# Mutations at the interface of a nanobody designed against Elongin-B

The nanobody covered an exposed β-strand of Elongin-B, the adjacent helix and part of the C-terminal tail. Its CDR3 paired with the strand, while CDR1 and CDR2 lay against the helix.

Target sequence: MDVFLMIRRKKLTIFTDAKDTTTVLELKKMIEGILKVPPASQMLFNKDSQLMEDETTLAEYGLTSATAKAQCPAPIGLALRKDNGEFEALDLTPYSSPPDLPDVMKSQETNGQEQMDQH

Starting nanobody: QVQLQESGGGLVQAGGSLRLSCAASGTIGSILSMGWYRQAPGKERELVASIWSDGDTNYADSVKGRFTISRDNAKNTVYLQMNSLKPEDTAVYYCAVKEVLRGEVIIVRRYWGQGTQVTVSS

Backbone model:
Amino acid sequence: MDVFLMIRRKKLTIFTDAKDTTTVLELKKMIEGILKVPPASQMLFNKDSQLMEDETTLAEYGLTSATAKAQCPAPIGLALRKDNGEFEALDLTPYSSPPDLPDVMKSQETNGQEQMDQH
Amino acid sequence: QVQLQESGGGLVQAGGSLRLSCAASGTIGSILSMGWYRQAPGKERELVASIWSDGDTNYADSVKGRFTISRDNAKNTVYLQMNSLKPEDTAVYYCAVKEVLRGEVIIVRRYWGQGTQVTVSS
Repeated sequence: MDVFLMIRRKKLTIFTDAKDTTTVLELKKMIEGILKVPPASQMLFNKDSQLMEDETTLAEYGLTSATAKAQCPAPIGLALRKDNGEFEALDLTPYSSPPDLPDVMKSQETNGQEQMDQH
Repeated sequence: QVQLQESGGGLVQAGGSLRLSCAASGTIGSILSMGWYRQAPGKERELVASIWSDGDTNYADSVKGRFTISRDNAKNTVYLQMNSLKPEDTAVYYCAVKEVLRGEVIIVRRYWGQGTQVTVSS
């Protein structure tokens, strides 16, 4: 089942899809490819601010196609390890509301299809 | 926009081998990963193998030691070498590419191929 995520740290926002069977570690590998931060230096938090464990699937945290939709993606908090080896506090963007959804997410039921007129 | 074309599927006896190819074409930005998924009748599509831009690979437990994912960066092509095939490997195999679009926000987009049938007879 496809799930849609909004990963946030400070002013950073990443929109992505995943499978409900995706592990937290796999999600951290994706973030590593984007931010060049190894998974061991990442902490992910669900909407209830619970720390998400590497070997656990997104489904086990209640992320489903019904709760994590392309038009209403599930928020995931990201905290990174500081130079002193300790993790920063979870610090979400100062926006009064989340950023607007990208147009590509507004027009798709699944991330497996590309429509030609999406620009 | 990325178009994906799989090839290399077919019918093979148990214990045999196949090599799948997937060529990516079109306007290709920053590729984060390439991979293979499979879907058997009545089941959800599952990850088989992925290869990240840094060369790191990931495999489903059911295929470890039998399948090898590799990439030819010059051709934007990913391969899946499937050895010691079992009837349980019978499925439609889909190529997948994750692309990173960087702007005011970051967007990870996933593209799918059309799929190629792999049938392993006992």

All structures and changes in binding were computed, not measured. Each step mutated the incumbent, the best nanobody so far. Numbering is sequential along each chain, and residues belong to the nanobody unless assigned to the target.

## 1. Ile107Thr

The Ile107Thr variant was predicted to bind about as well as the starting design, which remained the incumbent. In CDR3, isoleucine had rested against target Pro102. Threonine, also β-branched, kept that contact and added target Val104, while Val108 lost contact with target Met30.

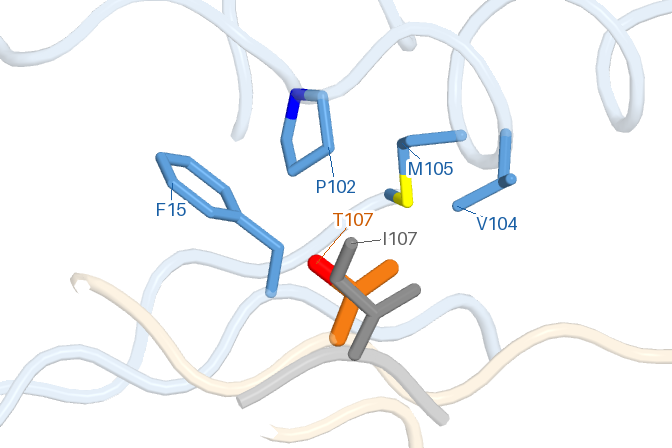
Ile107Thr near target Phe15, Pro102 and Val104, with the old side chain gray, the new one orange and target residues blue. The close-ups each come from a single predicted structure, whose polar contacts are dashed; a bond that most other predictions lack is treated as absent in the text.

## 2. Leu32Asn

Leu32Asn brought a predicted gain in complex formation and was carried forward. The CDR1 leucine had touched Met30, Gly33 and Ile34 of the target helix. Asparagine touched only Met30 but hydrogen-bonded to its backbone, suggesting that a well-placed amide was worth more here than broader nonpolar contact.

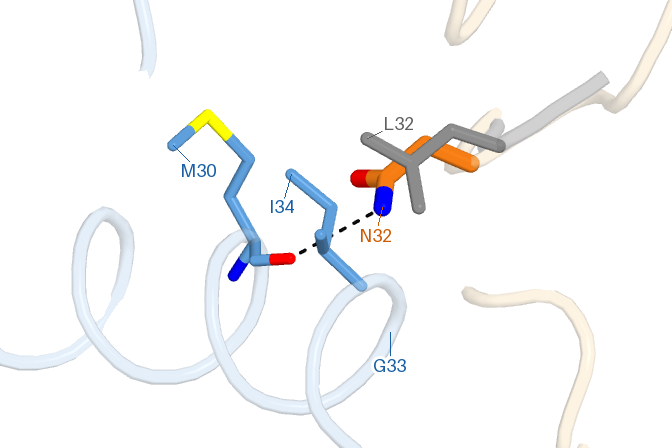
Leu32Asn beside target Met30, Gly33 and Ile34.

## 3. Val108Ala

The computed effect of Val108Ala on binding was favorable, and the mutation was kept. This CDR3 position retained its backbone pairing with target Phe15 and exchanged packing against target Thr16 and Met30 for a backbone hydrogen bond to Thr16. Lys98 gained hydrogen bonds to target Thr16 and Asp17, plus a salt bridge to Asp17 as Arg110 lost its own. The smaller side chain may have made room for the lysine.

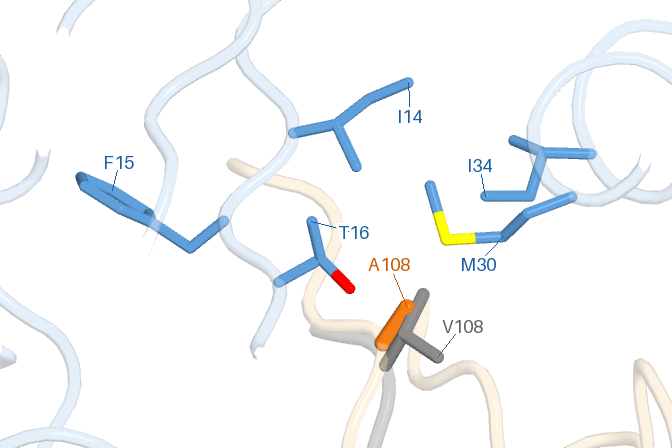
Val108Ala with target Phe15, Thr16 and Met30.

## 4. Arg109Ile

The Arg109Ile variant was modelled as a weaker binder than the incumbent and was dropped. The CDR3 arginine had lain against target Val104 and Gln108; isoleucine touched target Phe4, Thr16, Asp17, Val104 and Met105. However, the nanobody shifted and Asn32 lost its hold on target Met30, which may have outweighed the added packing.

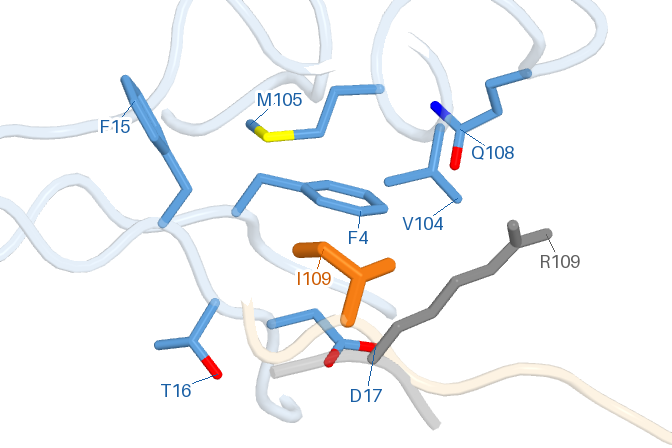
Arg109Ile among target Phe4, Thr16, Asp17, Val104, Met105 and Gln108.

## 5. Asn32Gly and Ile107Leu

Asn32Gly with Ile107Leu caused a large predicted loss of binding, and neither was retained. Glycine, lacking the amide that had bonded to target Met30, made no stable contact. Leu107 extended its packing from target Pro102 to Phe15, Val104 and Met105, but the nanobody moved, separating Trp52 and Asp54 from target Lys29. Neither mutation was tested alone.

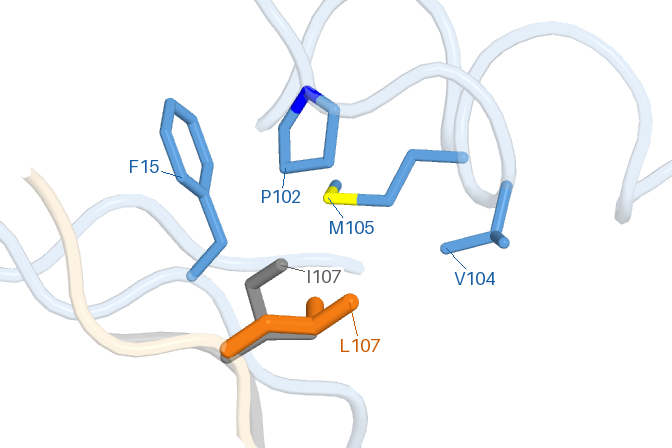
Ile107Leu with target Phe15, Pro102, Val104 and Met105.

## 6. Lys98Leu

The effect of Lys98Leu on predicted binding was detrimental, so the incumbent stood. The CDR3 lysine had hydrogen-bonded to target Thr16 and the Asp17 backbone, paired with the Asp17 carboxylate and rested on target Met30. Leucine only grazed Met30, and the binding orientation changed. The site appeared to need lysine's charged tip.

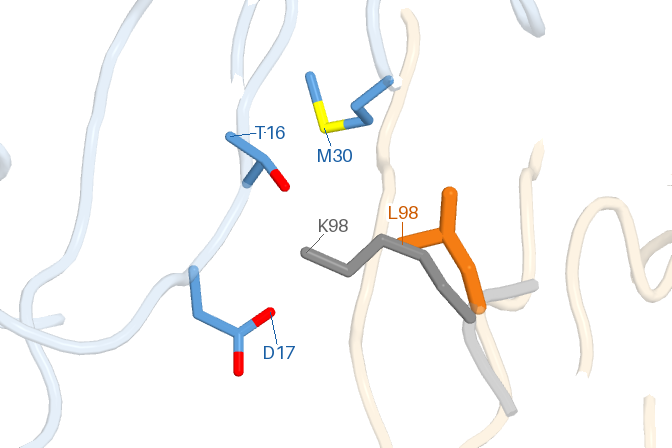
Lys98Leu near target Thr16, Asp17 and Met30.

## 7. Val100Gly

The Val100Gly variant was predicted to be a far weaker binder and was discarded. Valine had packed against target Ile34. The variant could not be placed reliably on the target, leaving its contacts unknown. Glycine may have both removed a hydrophobic support and loosened CDR3.

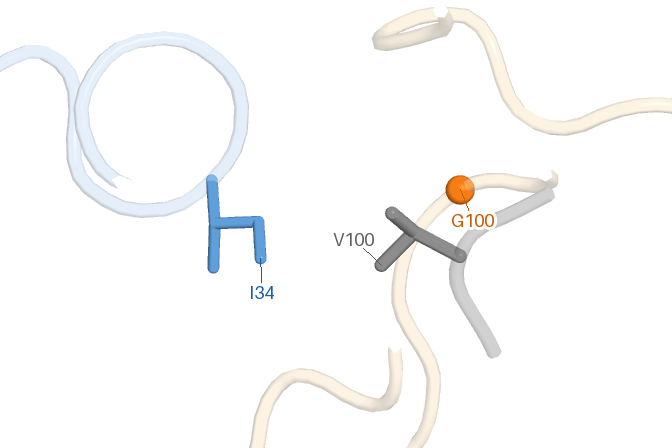
Val100Gly, superposed on the incumbent's pose, beside target Ile34.

## 8. Ile106Thr and Ala108Leu

For Ile106Thr with Ala108Leu, the computed consequence was a loss of binding, and the pair was rejected. Thr106 preserved the CDR3 backbone pairing with target Thr13 and Phe15 and still touched target Ile14 and Ile34. Leu108 reached target Thr16, Met30 and Ile34, while Lys98 lost its Met30 contact. A hydroxyl on a nonpolar patch, crowding by leucine, or both could have been responsible.

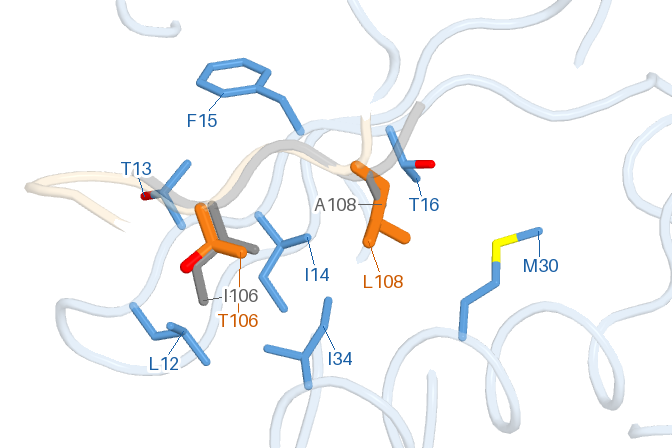
Ile106Thr and Ala108Leu with target Thr13, Ile14, Phe15, Thr16, Met30 and Ile34.

## 9. Ile107Val

The modelled effect of Ile107Val on binding was roughly neutral, and isoleucine stayed. Like threonine, valine kept the contact with target Pro102 and added target Val104, although here the nanobody shifted. The position seemed tolerant of smaller β-branched side chains.

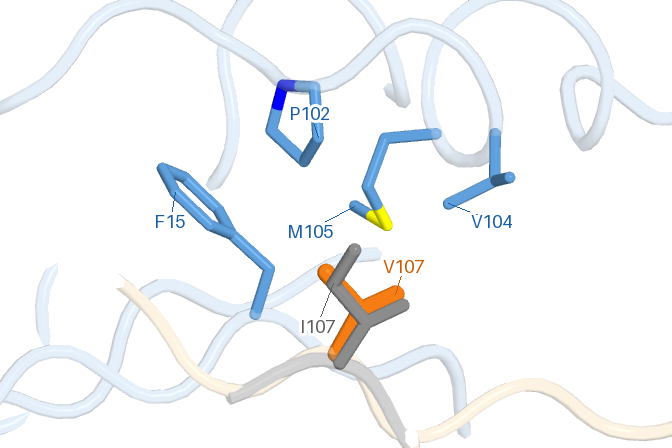
Ile107Val near target Phe15, Pro102, Val104 and Met105.

## 10. Val105Tyr and Arg110Phe

The variant carrying Val105Tyr and Arg110Phe, both in CDR3, was predicted to bind more strongly and became the incumbent. Tyrosine, like valine, lay on target Thr13 and Phe15, but offered an aromatic face. Phe110 kept the backbone hydrogen bond to target Asp17, added packing there and removed a positive charge near target Lys19. Trp52 also gained contact with target Glu26. Better packing and less repulsion were both plausible, but this step did not separate the mutations.

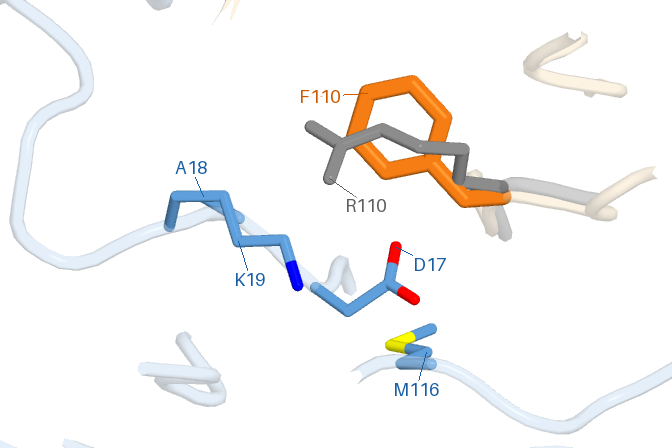
Arg110Phe beside target Asp17, Ala18, Lys19 and Met116.

## 11. Asp56Trp and Val100Asn

Asp56Trp with Val100Asn produced a large loss in computed binding and was not adopted. No reliable complex was obtained. Tryptophan removed the CDR2 charge that had paired with target Lys29, and asparagine put a polar group where valine had met target Ile34. Either could have disrupted recognition of the helix.

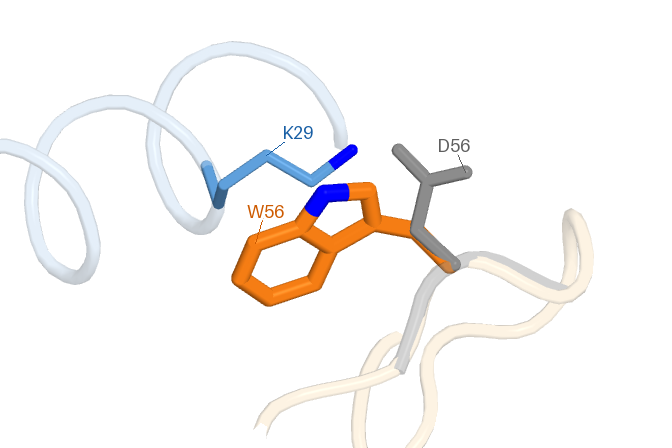
Asp56Trp, superposed on the incumbent's pose, near target Lys29.

## 12. Phe110Trp

The predicted effect of Phe110Trp on binding was strongly detrimental, and phenylalanine was retained. Both residues packed against target Asp17 and made a backbone hydrogen bond to it, so local contacts did not explain the result. Farther away, CDR2 lost contacts with target Glu26 and Lys29, possibly because the larger ring disturbed the overall fit.

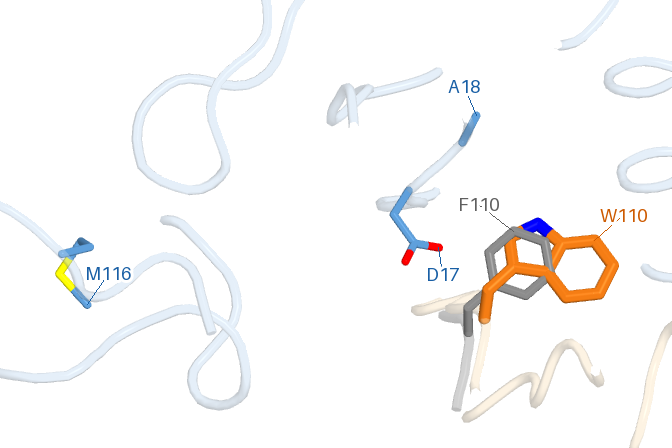
Phe110Trp with target Asp17, Ala18 and Met116.

## 13. Asn32Leu

The Asn32Leu revertant was expected to bind more weakly than the incumbent and was set aside. Leucine touched target Met30 and Gly33 but could not supply the side-chain hydrogen bond to the Met30 backbone. This agreed with step 2 and supported a role for the amide.

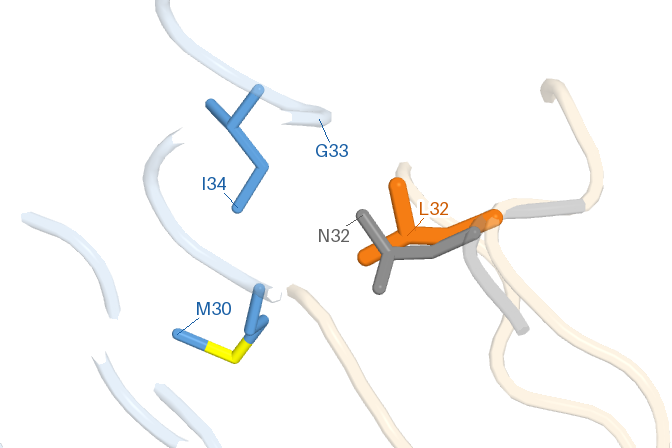
Asn32Leu against target Met30, Gly33 and Ile34.

## 14. Ala108Val and Phe110Arg

The reversions Ala108Val and Phe110Arg together gave a predicted loss in complex formation, leaving the incumbent unchanged. Valine again packed against target Thr16 and Met30. Arginine recovered its salt bridge with target Asp17 but sat near the like charge of target Lys19. Lys98 lost its Thr16 hydrogen bond, Asp17 salt bridge and Met30 contact, consistent with step 3, though either reversion could have contributed.

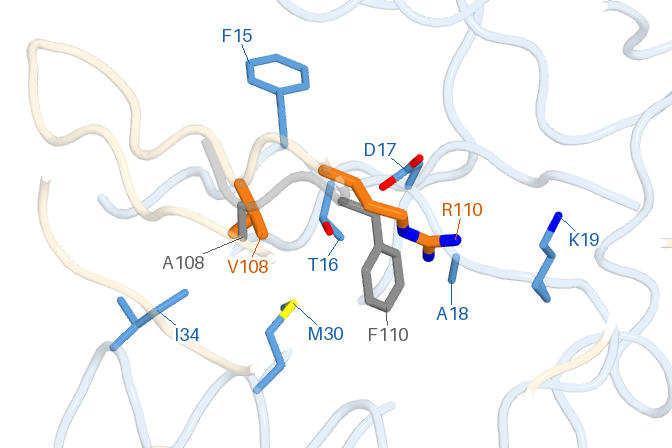
Ala108Val and Phe110Arg with target Thr16, Asp17, Lys19 and Met30.

## 15. Tyr105Met

The effect of Tyr105Met on modelled binding was strongly unfavorable, and tyrosine was kept. Methionine preserved the contacts with target Thr13 and Phe15 and added target Pro99, so those alone did not account for the loss. Elsewhere, Trp52, Asp56 and Lys98 lost packing against the target helix. A rigid ring may have seated CDR3 better than a flexible chain.

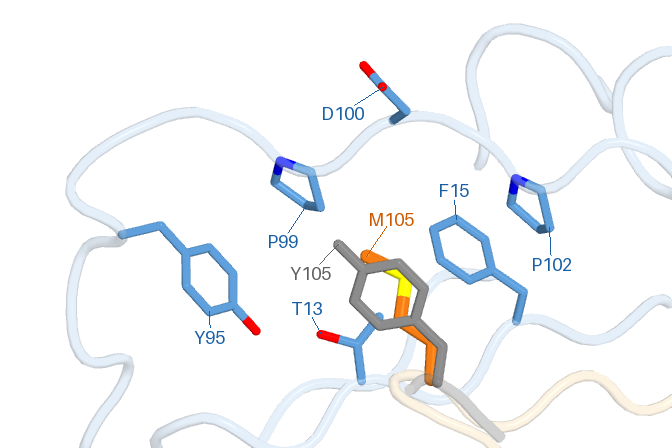
Tyr105Met among target Thr13, Phe15, Tyr95 and Pro99.

## Final design and target preferences

The best design, from step 10, carried Leu32Asn, Val105Tyr, Val108Ala and Arg110Phe. It was predicted to bind far better than the starting nanobody, through a confidently modelled interface.

Final nanobody: QVQLQESGGGLVQAGGSLRLSCAASGTIGSINSMGWYRQAPGKERELVASIWSDGDTNYADSVKGRFTISRDNAKNTVYLQMNSLKPEDTAVYYCAVKEVLRGEYIIARFYWGQGTQVTVSS

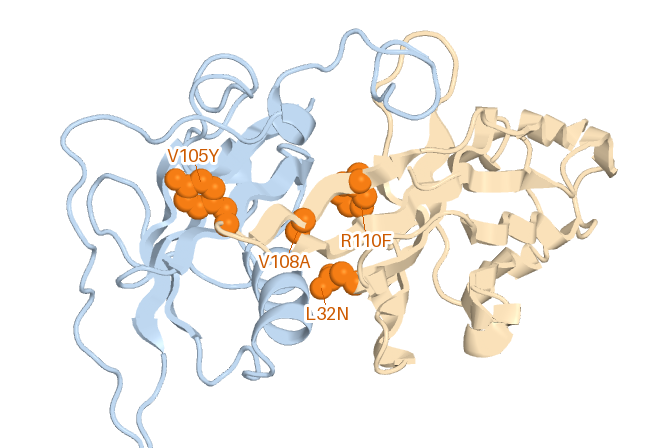
The final complex, with Elongin-B pale blue, the nanobody pale orange and side chains differing from the start as orange spheres.

Along the target strand, the predictions favored backbone pairing through Ile106 and a small residue at 108, with Lys98 engaging target Thr16 and Asp17. They preferred tyrosine at 105 and phenylalanine at 110. Toward the tail, position 107 accepted isoleucine, valine or threonine, while 109 fared better as arginine than isoleucine.

At the target helix, the favored design offered the Asn32 amide to target Met30, nonpolar Val100 to target Ile34, and Trp52 with acidic Asp54 and Asp56 to target Lys29. The predictions argued against leucine at 32 or 98, glycine at 100, methionine at 105, added bulk at 108 and tryptophan at 110. Extra local packing did not rescue variants that lost their hold on the helix.